# Mutating a minibinder against an RCK C-terminal domain-containing protein

A tryptophan on a strand marked the site, alongside a proline, a short loop and several positively charged side chains. The target was an RCK C-terminal domain-containing protein from Xanthomonadales, possibly a single domain of it, and the binder was a 64-residue minibinder. All structures and binding effects described here were inferred by computation, not measured.

Target sequence: MTGCASLGNPRSNERLGWVKAIIEGAAITDRATHPCVAPLGAGEITAHRWVVVGIPHGRYRRMHTVMLPDAITVAKGDRVLINTADCAVPLRRSE

Starting binder: PEAYLERVAREIDPDDFYDNYDIIRRYVRRSGDRRLRRRLRERLEDFGFTEGQLEELLAPFPGQ

A model of the two together, with the target as the first chain:
């Protein structure tokens, strides 16, 4: 049994951001515009809460809507780590 | 202007920072205060700015 604790995930796309909002999956109305939401079925979307994360991009900020893992609690303004290239990488608290 | 930047470094949240980006950048470029620049850098690192973004914002005065 190998690879279960691998740190080989691509952390090069991991970005630090801040929690802008926490929303229920059922409240997401424009699912197709959110890359991490769009490929999922409605049942999976509504089974989870979601986090809107702000990421600096020079003079602009970009927002990413990502799934909130059940075991993680966050509040608006908290610092979090997300992978902007891979929706399967779960959000983590930065602290 | 330095008092404003001290307040920014101490307490601004990232959304307010972006709402005021242009004026903050203008004041930073006029300031020679190294301690203030260090504090601003630390605050912005907490927002997730990259080193390249910080270097552009916190560039020293023209003609340093």
């Amino acid at each position: 049994m190998t690879g279960c604790a691998s740190l080989g995930n691509p952390r090069s796309n991991e970005r630090l951001g801040w929690v802008k909002a926490i929303i229920e999956g059922a409240a997401i109305t424009d699912r197709a515009t959110h890359p991490c939401v769009a490929p999922l079925g409605a049942g999976e979307i509504t089974a989870h809460r979601w986090v809107v994360v702000g990421i600096p991009h020079g003079r602009y900020r970009r927002m990413h809507t990502v799934m909130l893992p059940d075991a993680i609690t966050v509040a608006k303004g908290d610092r979090v780590l997300i992978n902007t290239a891979d929706c399967a990488v779960p959000l983590r608290r930065s602290e | 202007p330095e008092a404003y930047l001290e307040r920014v470094a101490r307490e601004i949240d990232p959304d307010d920072f972006y709402d005021n980006y242009d004026i903050i950048r203008r004041y930073v470029r006029r300031s020679g205060d190294r301690r203030l620049r260090r504090r601003l850098r630390e605050r912005l690192e907490d927002f997730g700015f990259t080193e390249g973004q910080l270097e552009e914002l916190l560039a020293p005065f023209p003609g340093q």

In the starting model, binder helix 2 lay against target W18, P56 and R59 through R61. The binder's G48 and F49, in a loop, reached target R15 and P56, while Q53 on helix 4 met target P56 through G58.

## Helix 2 and the end of helix 3

Relative to the starting design, Y18→R with R25→A was predicted to bind worse and was dropped. Binder Y18 had rested against target W18, P56, R59, Y60 and R61 and hydrogen-bonded to the backbone of G58 and Y60, whereas binder R25 had no lasting contact. The variant could not be placed reliably. Trading an aromatic ring for a positive charge among target arginines was a plausible cause.

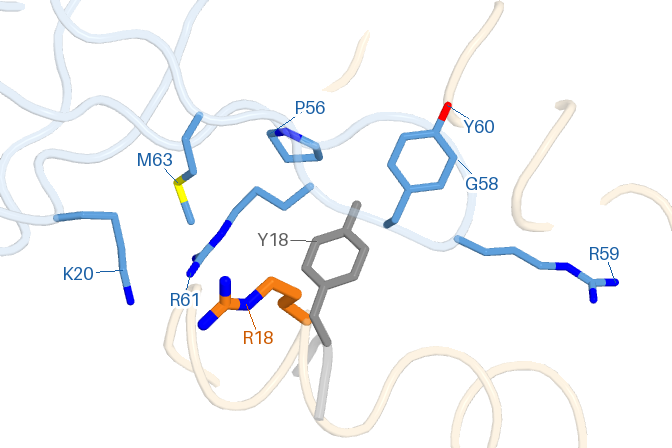
Binder Y18→R near target P56, R59, Y60 and R61, with the old side chain gray, the new one orange and target residues blue. Each close-up shows one of several predicted models, with close polar atoms joined by dashes; only those that persist from model to model count as bonds in the text.

With D46→H and F47→Q, the binder's predicted hold loosened, and the starting design stayed. Both original residues had only grazed the target, D46 at target L16 and R79, and F47 at target L16 through W18 and P56. No dependable pose emerged, and such light contacts explained little.

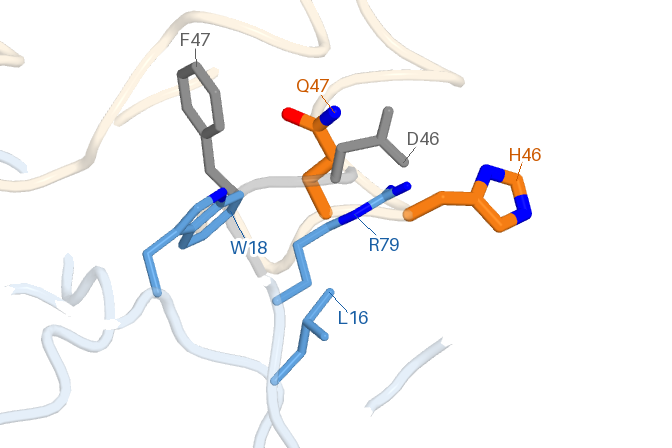
Binder F47→Q and D46→H with target L16, W18 and R79.

For Y18→V, R25→K and D46→A, the computed verdict was unfavorable, and none was kept. The binding geometry was uncertain. Valine is hydrophobic but short, and probably could not span the surface from target W18 to R61 as tyrosine had.

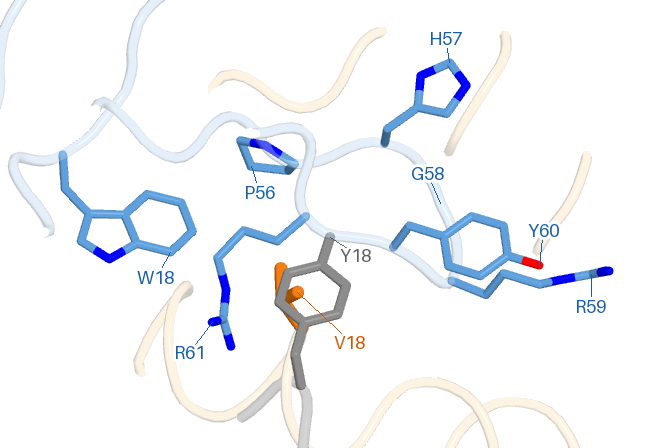
Binder Y18→V with target W18 and P56 through R61.

Relative to the running best, still the starting design, Y18→V with G48→Y was expected to bind worse and was discarded. Besides removing the helix 2 ring again, it put bulk at a glycine whose backbone had hydrogen-bonded to target R15. Either change could have explained the lack of a trustworthy pose.

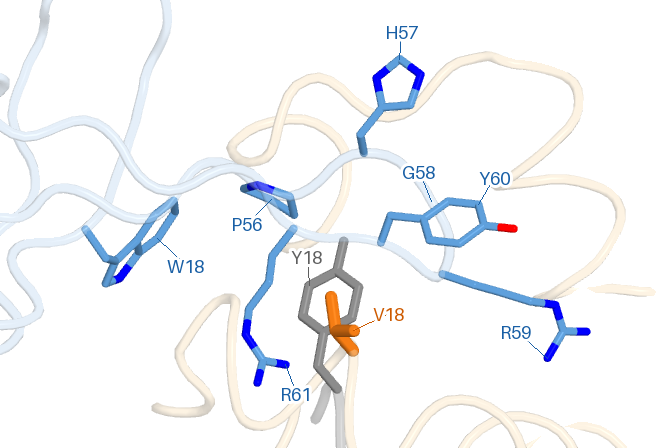
Binder Y18→V beside target W18, P56, R59, Y60 and R61.

With D46→S and T50→I, the modelled hold tightened, and this variant became the running best. Binder S46 made a backbone hydrogen bond to target R79, which aspartate had only brushed, while I50 gave up threonine's faint contact with target R15. Binder D15 and Y18 stopped packing against target W18, and binder Q53 lost its bond to the target P56 backbone. The new bond may have helped, but these mixed changes did not clearly explain the gain.

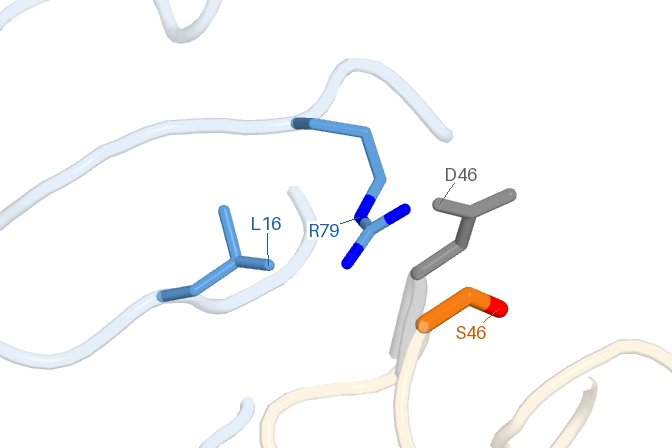
Binder D46→S with target L16 and R79.

## Around the target's tryptophan and proline

For Y18→R, Y21→R, F47→L and Q53→D, the predicted verdict was strongly unfavorable, and the set was rejected. Binder Y18 and Y21 had both leaned on target R59, so arginines there plausibly replaced packing with repulsion. Without a credible pose, this could not be separated from the changes to binder F47, near target W18, or Q53, against target H57 and G58.

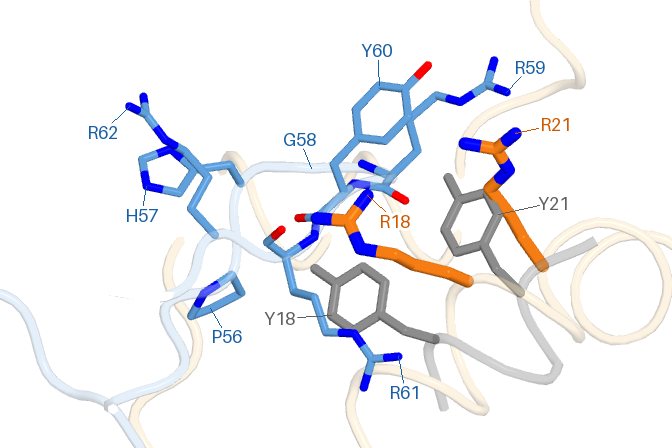
Binder Y18→R and Y21→R laid onto the earlier design's pose, with target P56 through R62.

Relative to the running best, Y18→K with G48→M was predicted to bind far worse and was dropped. Its placement was unresolved. Lysine again put a positive charge where a ring had met target R59 and R61, and methionine may have strained a loop suited to glycine.

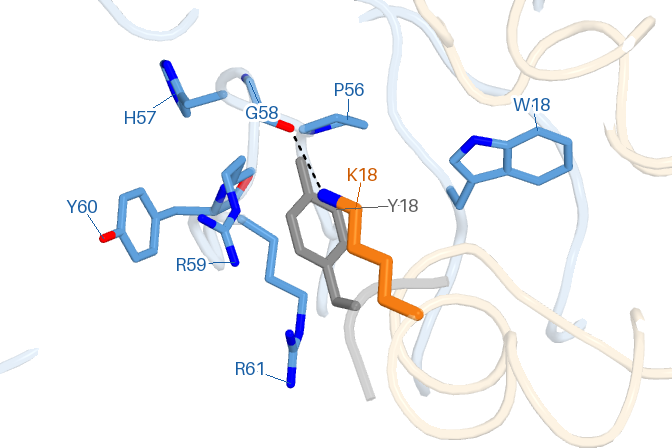
Binder Y18→K with target W18, P56, R59, Y60 and R61.

With P14→H and S46→D, the expected hold loosened sharply, so neither was kept. Binder P14 had sat against target W18, and binder S46 had bonded to target R79. No reliable complex remained. Since the starting design had accommodated aspartate at 46, suspicion fell on losing the compact proline, though that mutation was never isolated.

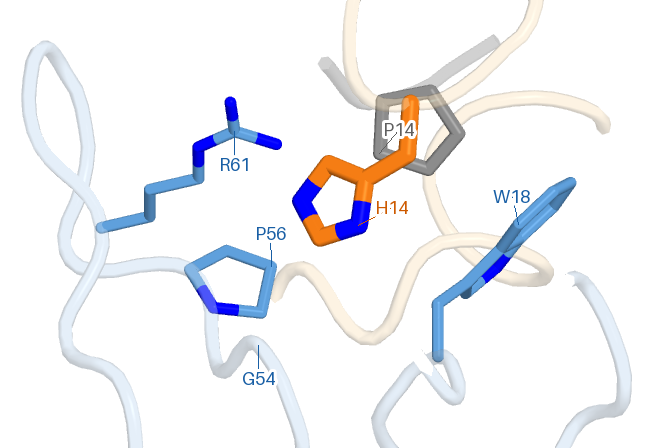
Binder P14→H with target W18, P56 and R61.

For F47→H, G48→N and F49→N, the computed verdict was heavily unfavorable, and the running best stood. Binder F49 had covered target P56 and G58, with binder F47 and G48 skimming the same proline. The variant found no convincing position, perhaps because polar side chains suited this nonpolar patch poorly.

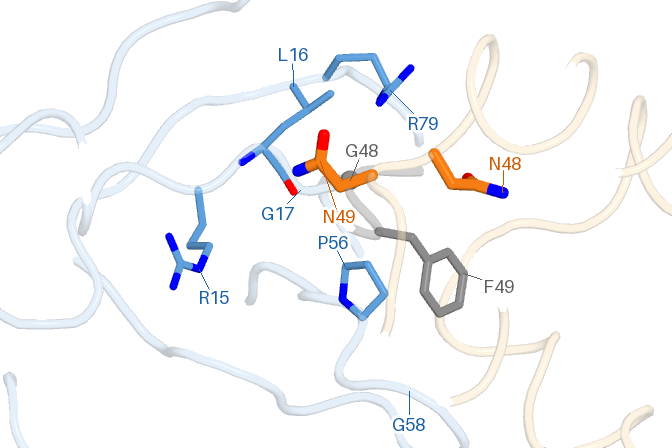
Binder F49→N and G48→N laid onto the earlier design's pose, with target R15, L16, P56 and G58.

Relative to the running best, Y18→F with E55→R was predicted to bind better, and both were carried forward. Binder F18 lost tyrosine's hydrogen bonds to the target backbone, but kept its packing and regained target W18. The hydroxyl therefore appeared dispensable. Binder F49 lost touch with target G58. Binder position 55 had no persistent contact before or after, although an indirect contribution remained possible.

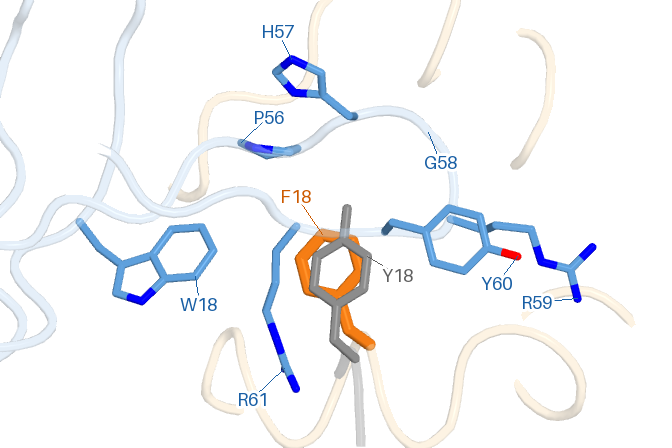
Binder Y18→F with target W18, P56, R59, Y60 and R61.

## Helix 4 and the edges of the site

With Q53→D, E56→I, L57→F and F61→A, the predicted hold tightened, giving a new running best. Binder Q53 had contacted target P56 through G58. D53 instead formed a salt bridge with target R15, lay against P56 and hydrogen-bonded to the G58 backbone. Binder I56 newly reached target G58, while binder F57 and A61 stayed off the interface.

Elsewhere, binder D15 gained packing and a hydrogen bond with target W18 but lost packing against target R61, and binder R25 approached the like-charged target R59. The new salt bridge was a plausible benefit, though Q53→D had also appeared in a much poorer variant.

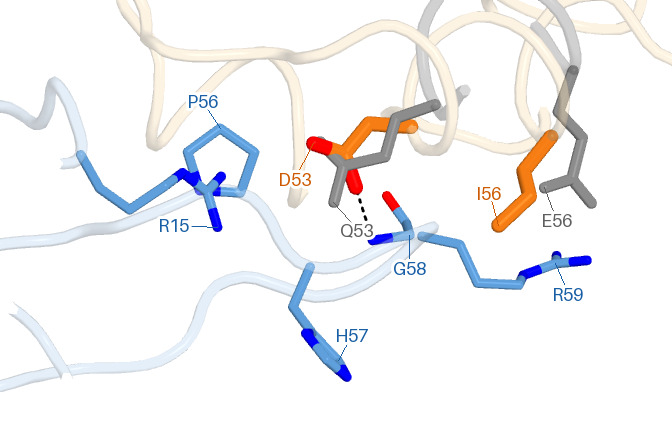
Binder Q53→D and E56→I with target R15 and P56 through R59.

For F47→Y and I56→K, the modelled verdict was strongly unfavorable, and both were rejected. Binder Y47 met target W18 as F47 had, but binder K56 lost isoleucine's contact with target G58. Binder D53 picked up packing there while losing its salt bridge to target R15, and binder D15 let go of target W18. Lysine may have competed for the nearby D53, or the added hydroxyl may have shifted the fit.

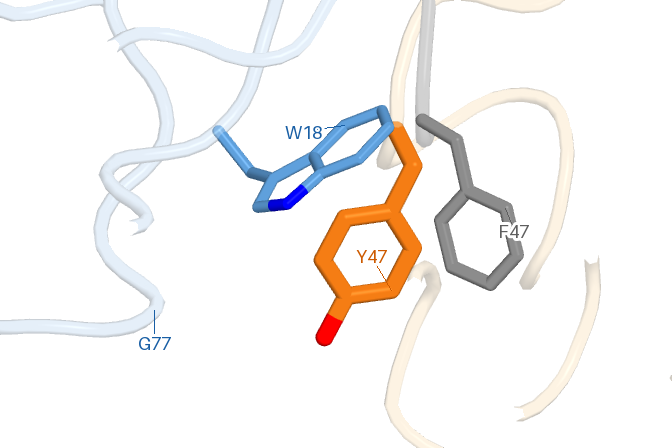
Binder F47→Y with target W18 and G77.

Relative to the running best, the variant with G48→F, D53→E and L58→F was expected to bind far worse and was set aside. Binder G48 and D53 had both engaged target R15, while binder L58 had no regular partner. The pose became uncertain, possibly because the larger residues disturbed the fit around that arginine.

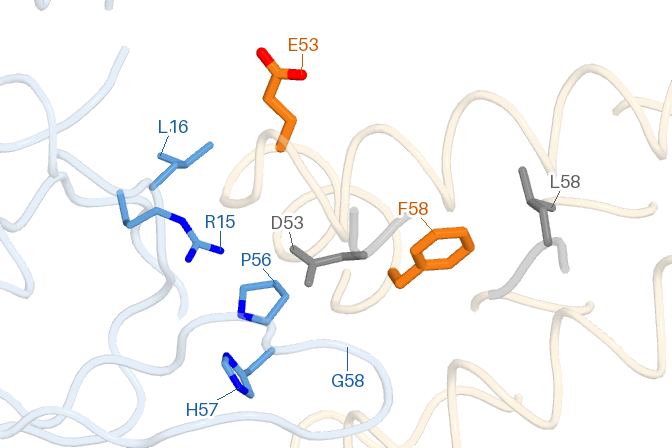
Binder D53→E and L58→F laid onto the earlier design's pose, with target R15, L16 and P56 through G58.

With D19→R and D53→E, the computed hold loosened greatly, and neither was retained. Binder E53 preserved the salt bridge to target R15 and the bond to G58, with its packing moved from target P56 to H57 and G58. Binder R19 lost aspartate's salt bridge to target R61, and binder D15 lost its contacts with target W18 and its backbone bond to R61. The charge reversal seemed the likelier cause.

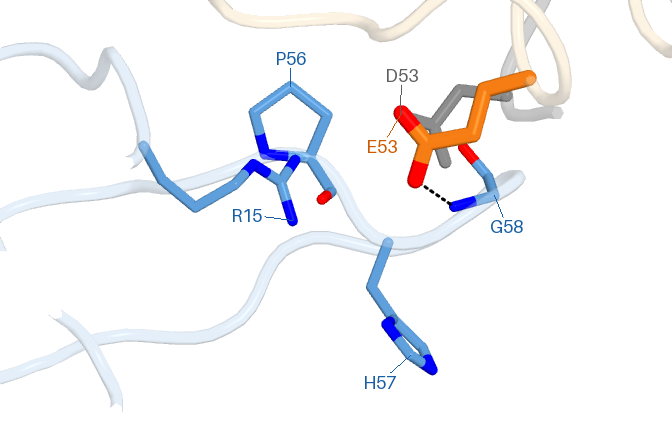
Binder D53→E with target R15, P56, H57 and G58.

For Y27→A, E42→R and L58→F, the predicted verdict was favorable, and the variant became the running best. None of these positions consistently touched the target before or after, and binder I56 lost its contact with target G58. The contacts did not explain the improvement.

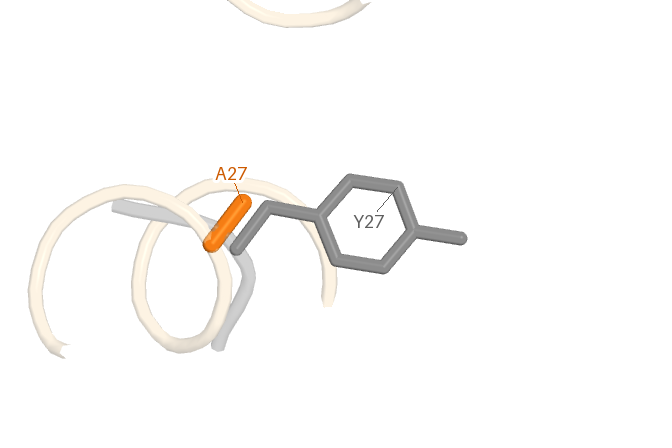
Binder Y27→A, with no target residue close enough to be drawn.

Relative to the running best, S46→Y with D53→V was predicted to bind far worse and was dropped. No dependable pose was found. Valine could not reproduce aspartate's salt bridge to target R15, and tyrosine may have crowded target L16 and R79, which serine had only skimmed.

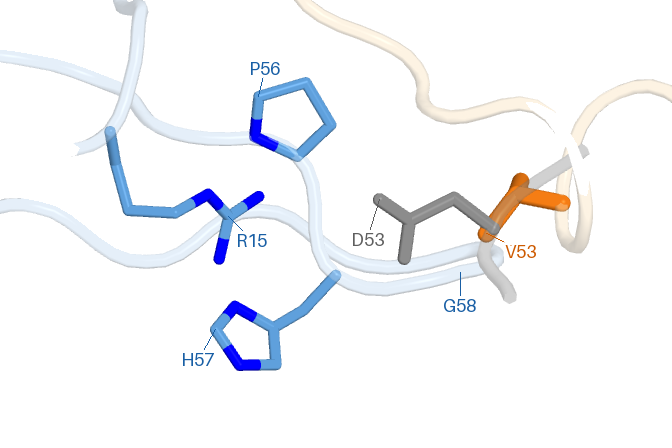
Binder D53→V with target R15, P56, H57 and G58.

## The whole interface

The best design overall carried Y18→F, Y27→A, E42→R, D46→S, T50→I, Q53→D, E55→R, E56→I, L57→F, L58→F and F61→A. It was predicted to bind far better than the start, with a confidently modelled interface.

Final binder: PEAYLERVAREIDPDDFFDNYDIIRRAVRRSGDRRLRRRLRRRLESFGFIEGDLRIFFAPAPGQ

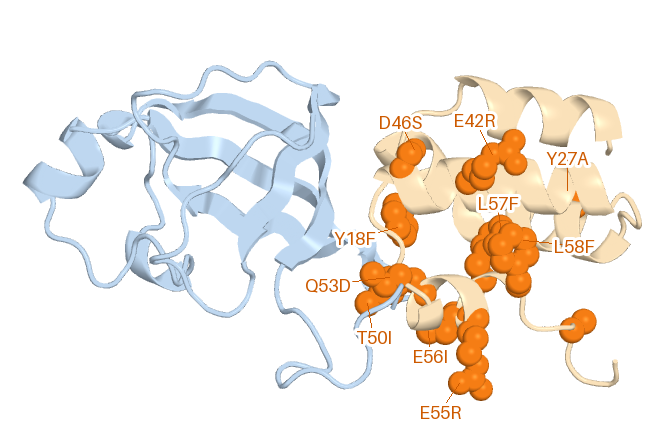
The final complex, with the target pale blue, the binder pale orange and side chains that differ from the start as orange spheres.

The predictions favored an aromatic ring at binder position 18, spanning target W18, P56 and R59 through R61. Around it, binder P14 met target W18, Y21 met target R59, F49 met target P56 and I50 met target R15. Binder acids answered the site's positive charges: D15 paired with target K20 and R61, D19 with R61, D22 with R59 and D53 with R15. Binder G48 added a backbone hydrogen bond to target R15.

The predictions disfavored variants with positive residues at binder positions 18, 19, 21 or 56, valine at 18, histidine at 14, more polar residues at 47 and 49, or replacements for G48 or D53. Because mutations always came in groups, these preferences were inferences about each position. Together they pointed to ring-rich packing bordered by aspartates, with glycine kept in the loop.